Reading a nanobody interface on a PC4-like domain

The surface covered by this nanobody consisted of one face of a helix near the target's C-terminus and an adjoining strand near its N-terminus. The target was a transcriptional coactivator p15 (PC4) C-terminal domain-containing protein from Lacipirellulaceae. All structures and binding effects described here came from computer modelling, and none was measured.

Target sequence: MTNQTLTTNEPVARFKDGLVEIAIWQNDTENGRPFYSTSAIQRSYKDKSGDYQVTSSLSGTQLLQAARLYQQAYDTIRELEEADYQASKAEA

Starting nanobody: QVQLQESGGGLVQAGGSLRLSCAVSGITGPPTGMYWYRQAPGKQRELVAIILTNGLLLYADSAKGRFTISRDNTKNTVYLQMDNLKPEDTAVYYCNAKVNDEHYWGQGTQVTVSS

Residues are numbered sequentially along each chain, without an antibody numbering scheme. At the start, the binder's CDR2 lay against target residues F15, T76, E79 and L80, and CDR3 met the target's E82 and Q86. Framework residues, with Y35 of CDR1, covered the helix from A83 to E91. Each variant carried mutations in the binder and was compared with the template, meaning the best design up to that point.

The first variant combined L52F in CDR2 with K98P and H103R in CDR3. L52 had rested on the target's E79, while K98 formed a salt bridge with its E82, and H103 hydrogen-bonded to E82 and lay against Q86. The variant ranked far worse, and no reliable binding arrangement emerged. Proline cannot make the salt bridge and also restricts the backbone, but any of the three mutations could have been responsible.

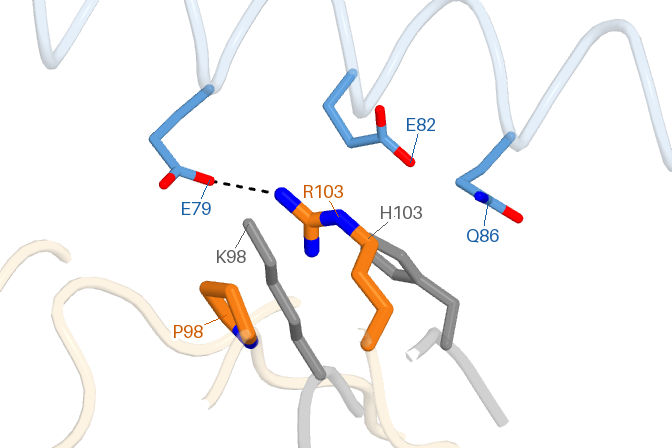
H103R and K98P near target E79, E82 and Q86, with old side chains in gray, new ones in orange and target residues in blue. The close-ups each come from a single predicted structure, whose polar contacts are dashed; a bond that most other predictions lack is treated as absent in the text.

In CDR1, G33T was paired with Y35I. G33 had made no lasting contact, and Y35 had packed against the target's A83. This pair ranked better and became the template. I35 still met A83, T33 hydrogen-bonded to the target's E79, and binder T53 gained both backbone and side-chain hydrogen bonds to the same glutamate. Surrounding a carboxylate with donors plausibly outweighed two lost contacts, binder L47 with target A83 and binder L58 with target T76, although the share of each mutation was unknown.

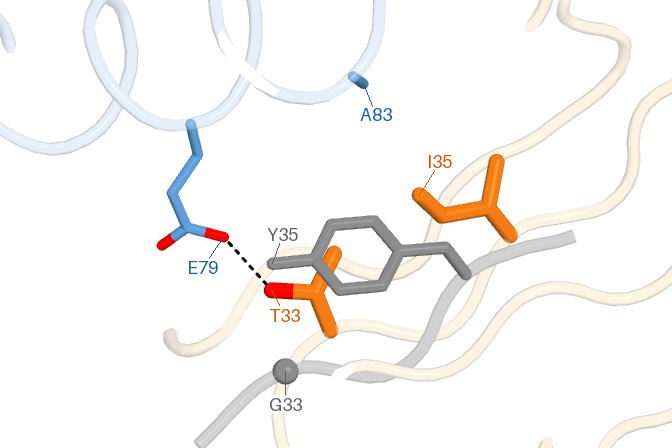
Y35I and G33T with target E79 and A83.

T33V and L56R then replaced the threonine bonded to the target's E79 and a CDR2 leucine lying on its F15. Together they were expected to hurt binding severely. R56 kept the F15 contact, packed on the target's R14 and hydrogen-bonded to its backbone, whereas V33 only grazed E79. Valine resembles threonine in shape but has no hydroxyl, so the missing bond was a likely cause. Placing one arginine beside another may also have been costly.

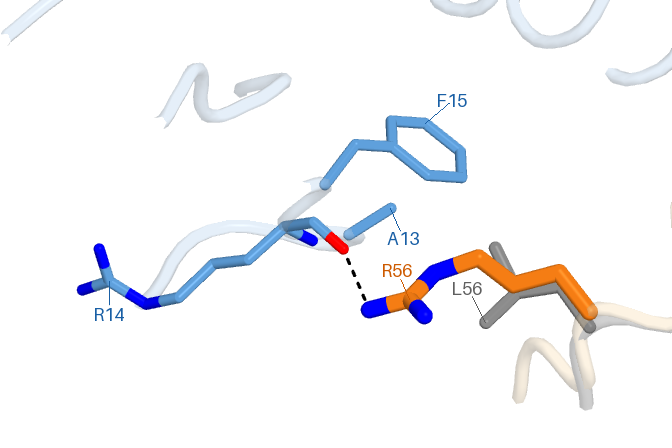
L56R beside target A13, R14 and F15.

Another variant joined I35Y with N54G and L58F in CDR2. I35 had touched the target's A83, N54 had brushed its F15 and T76, and L58 had rested on its L80. The result ranked much worse, and the nanobody could not be placed with confidence. Two larger rings and a more flexible loop might have disturbed the fit, but there were no dependable contacts to show how.

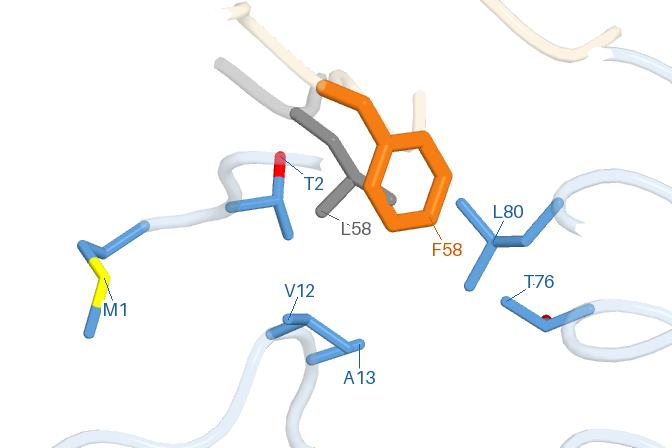
L58F among target residues including V12, A13, T76 and L80.

T33N and L56Q put amides in place of the binder's hydrogen-bond partner for target E79 and its leucine on target F15. The ranking hardly moved, so the template stayed. N33 preserved the hydrogen bond, Q56 still lay on F15, and binder L58 picked up the target's V12. This suggested that position 33 could use either of two neutral donors, and that position 56 did not strictly need a hydrocarbon side chain.

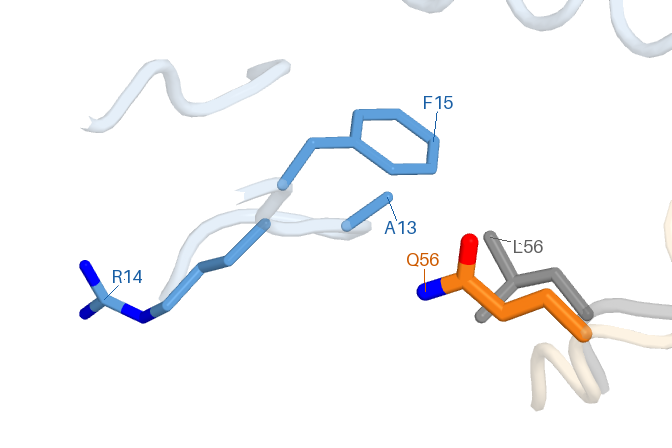
L56Q with target A13, R14 and F15.

T53R changed the CDR2 threonine that held the target's E79 through both backbone and side chain. It was expected neither to help nor to hurt, and was not kept. R53 retained the backbone bond and packed against E79 without forming a salt bridge, while binder Q44 gained contact with the target's E91. The backbone bond may have been the more important of the two, or the new packing may have made up for the hydroxyl.

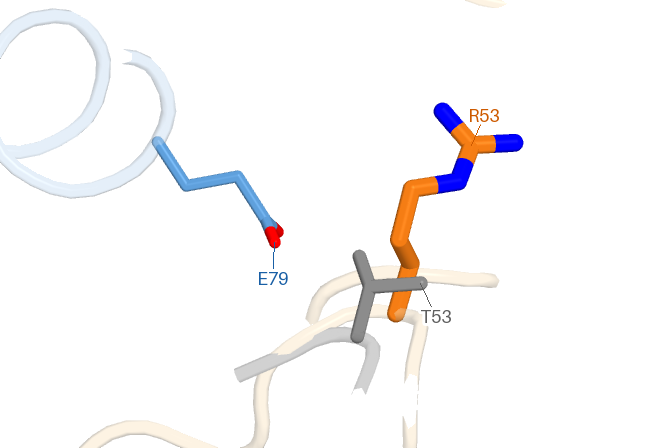
T53R next to target E79.

L52H was made alone, at a leucine that by now lay across the target's T76 and E79. It ranked far below the template. H52 touched E79 but no longer T76, and neighboring T53 lost both hydrogen bonds, even as binder K98 gained a salt bridge to E79. The leucine probably seated CDR2 so that T53 could reach the glutamate, a job that a flat, polar ring did poorly.

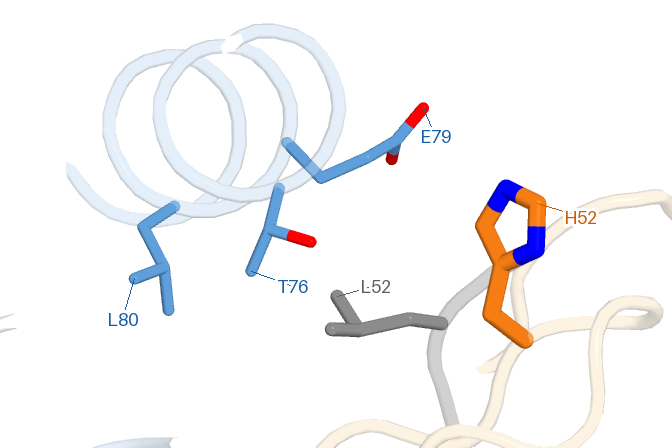
L52H with target T76, E79 and L80.

With L58W, the binder leucine resting on the target's L80 became a much larger aromatic residue. The ranking was essentially unchanged, and leucine remained. W58 also packed on L80, and binder L47 regained the target's A83. There seemed to be room for bulk here, but little reward for it.

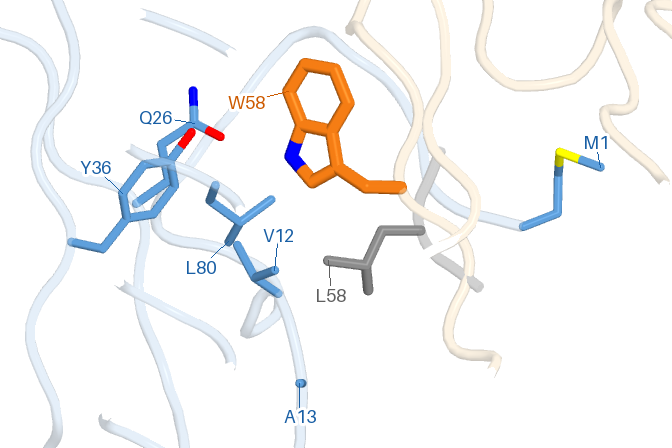
L58W near target V12, A13, Q26, Y36 and L80.

L58I exchanged the same leucine, with its contact to target L80, for an isomer. This mutation was expected to help, and it joined the template. I58 packed on L80 just as leucine had, so the contacts did not explain the gain. Isoleucine branches closer to the backbone and favors extended conformations, which may have steadied this part of the binder.

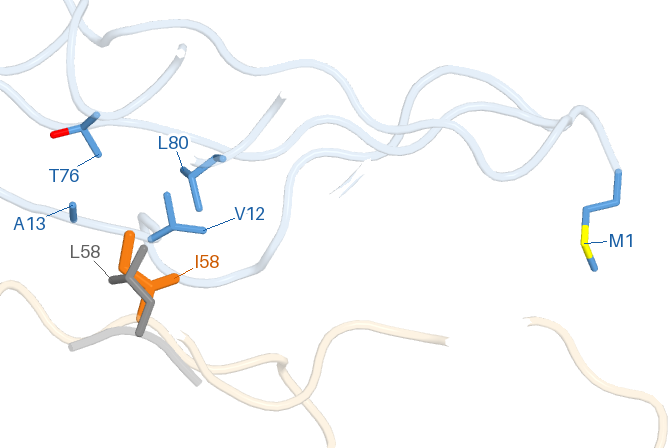
L58I near target V12, A13, T76 and L80.

T32S removed a methyl group from a CDR1 residue with no persistent hold on the target. The variant ranked about level with the template and was set aside. Serine made no steady contact either, as suited a position outside the interface.

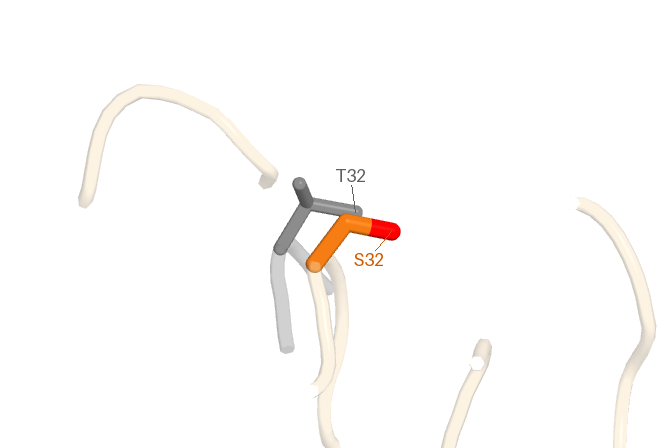
T32S, with no target residue close enough to be drawn.

T53R was tried again, now alongside I58, replacing the threonine doubly bonded to the target's E79. Once more the ranking showed no real change, and T53 stayed. Arginine again kept the backbone hydrogen bond and lay along the glutamate. An opposite charge nearby apparently offered no advantage in itself.

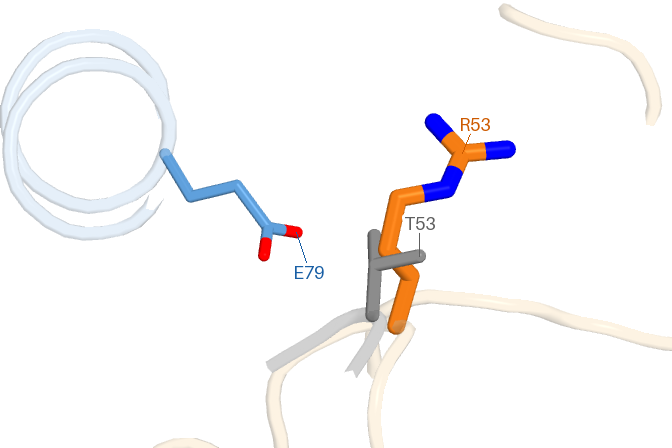
T53R and target E79 in the I58 background.

L52A and I58P altered two hydrophobic CDR2 residues, the first in contact with the target's T76 and E79 and the second with its L80. The pair was expected to hurt greatly. The nanobody shifted on the target, leaving A52 without a steady partner and P58 against target A13, F15 and T76. Binder I35 and L47 settled on the target's A83, and I50 on its E79, but T53 lost both bonds to E79 and L56 left F15. As with histidine, replacing L52 coincided with loss of the T53 bonds, though proline may have added its own distortion.

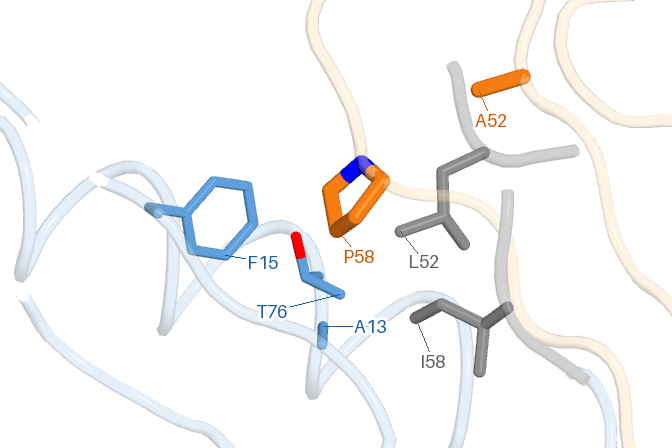
I58P and L52A with target A13, F15 and T76, the old binder overlaid on the new pose.

I35Y and I58L restored two starting residues, in combination with T53S. In the template, I35 only skimmed the target's A83, T53 bonded to its E79, and I58 lay on its L80. This combination ranked far worse. Y35 and binder L47 packed on A83, L58 reached the target's T76 as well as L80, and binder K98 paired with E79. However, S53 had no stable contact, and L52 lost T76. Losing the T53 bonds was a plausible cause, as was giving up the isoleucine that had been favored at 58.

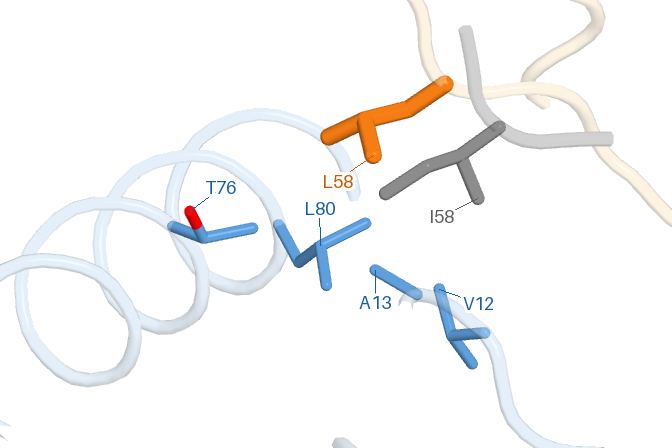
I58L with target V12, A13, T76 and L80.

T33E and I58F replaced the hydroxyl bonded to the target's E79 and the isoleucine against its L80. A large drop in predicted binding followed. E33 put a negative charge close to the target's E79 and E82. F58 covered target V12 and L80, and binder L47 met A83, while L52 slipped off T76. Charge repulsion was the likeliest explanation, since an even larger ring had been tolerated at 58, but the mutations were not tested separately.

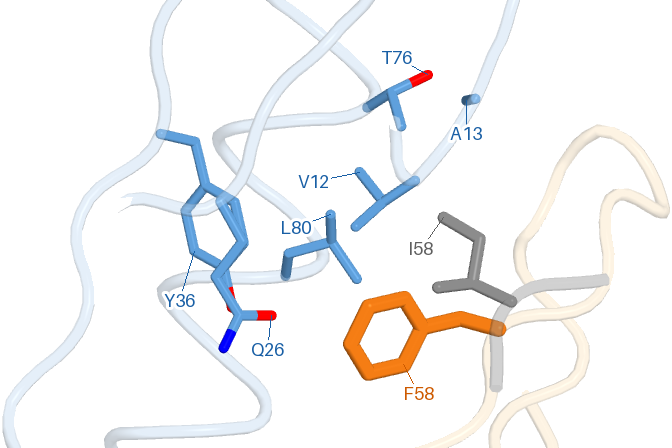
I58F near target V12, A13, T76 and L80.

Within CDR2, I50T was combined with L56I. I50 had lightly touched the target's L80 and A83, and L56 had rested on its F15. The variant ranked much worse. I56 remained on F15, and T50 made no steady contact. Such small differences did not account for so large a fall, although I50 may have supplied hydrophobic support within the binder.

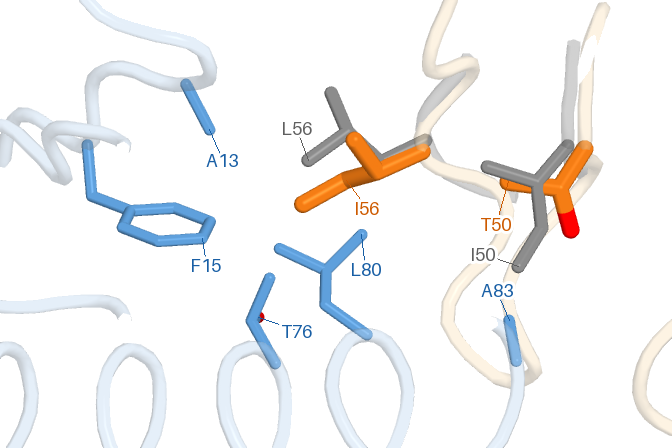
L56I and I50T with target A13, F15, T76, L80 and A83.

H103Q changed the CDR3 histidine that lay against the target's E82 and Q86. It was expected to hurt, and histidine was retained. Q103 kept the Q86 contact and hydrogen-bonded to E82, so an added bond did not guarantee a better design. The rigid ring may have covered this surface better than a flexible amide.

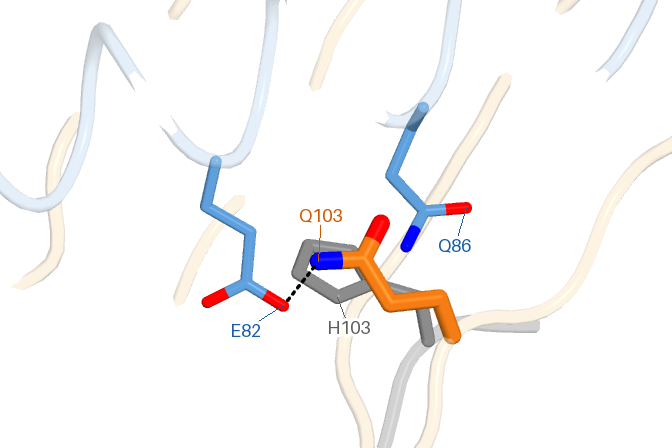
H103Q with target E82 and Q86.

G29S in CDR1, L56Y in CDR2 and N100D in CDR3 were introduced together. Of the old residues, only L56 had a steady partner, the target's F15. This variant ranked better and became the template. Y56 packed on target A13 and F15 and hydrogen-bonded to the backbone of R14, while S29 and D100 made no lasting contact. Tyrosine's broad ring and polar tip seemed well suited to the strand, though indirect effects of the other two mutations could not be excluded.

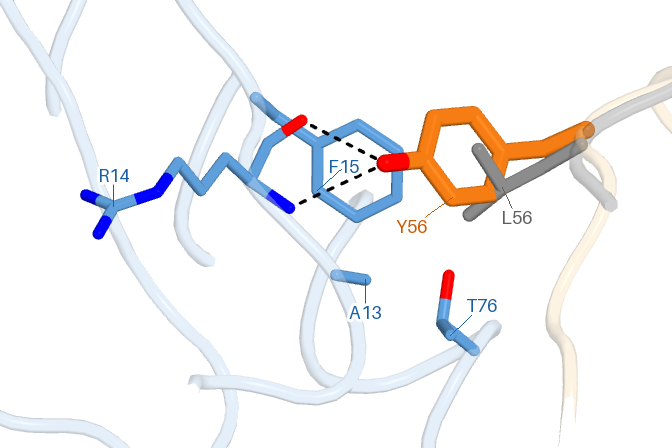
L56Y with target A13, R14, F15 and T76.

That variant was the best overall, carrying G29S, G33T, Y35I, L56Y, L58I and N100D. It ranked far better than the starting nanobody, and its interface was predicted with moderate confidence.

Final nanobody: QVQLQESGGGLVQAGGSLRLSCAVSGITSPPTTMIWYRQAPGKQRELVAIILTNGYLIYADSAKGRFTISRDNTKNTVYLQMDNLKPEDTAVYYCNAKVDDEHYWGQGTQVTVSS

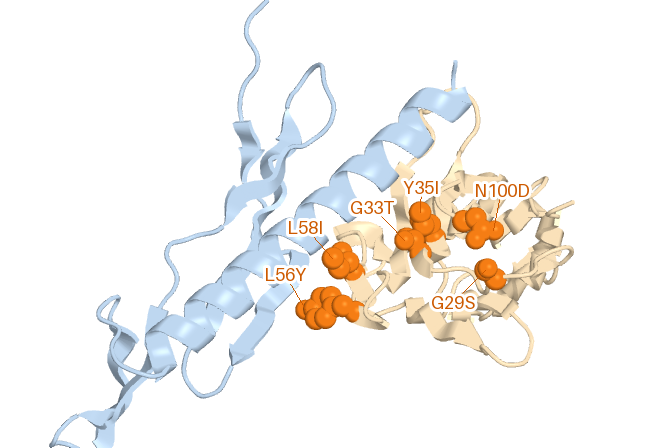
The final complex, with the target in pale blue, the binder in pale orange and side chains that differ from the start as orange spheres.

For this target, the predictions favored surrounding its E79 with hydrogen-bond donors: a neutral one at binder position 33 and the backbone of 53, with L52 packed alongside on target T76. They favored isoleucine at 58 against target L80 and, less certainly, tyrosine at 56 along the strand from A13 to F15. The binder's K98 supplied a positive charge for target E82, and histidine was preferred to glutamine at 103. Framework residues Y37, Q44, R45 and W105 covered the helix from A83 to E91, and K64 bonded to the backbone of target P11, but none of these was varied.

The clearest things to avoid, by these predictions, were histidine at 52 and any change that broke the backbone bond from 53 to target E79. Valine or glutamate at 33, proline at 58 or 98, threonine at 50 and a return to tyrosine at 35 also appeared in poorly ranked variants, although always in the company of other mutations.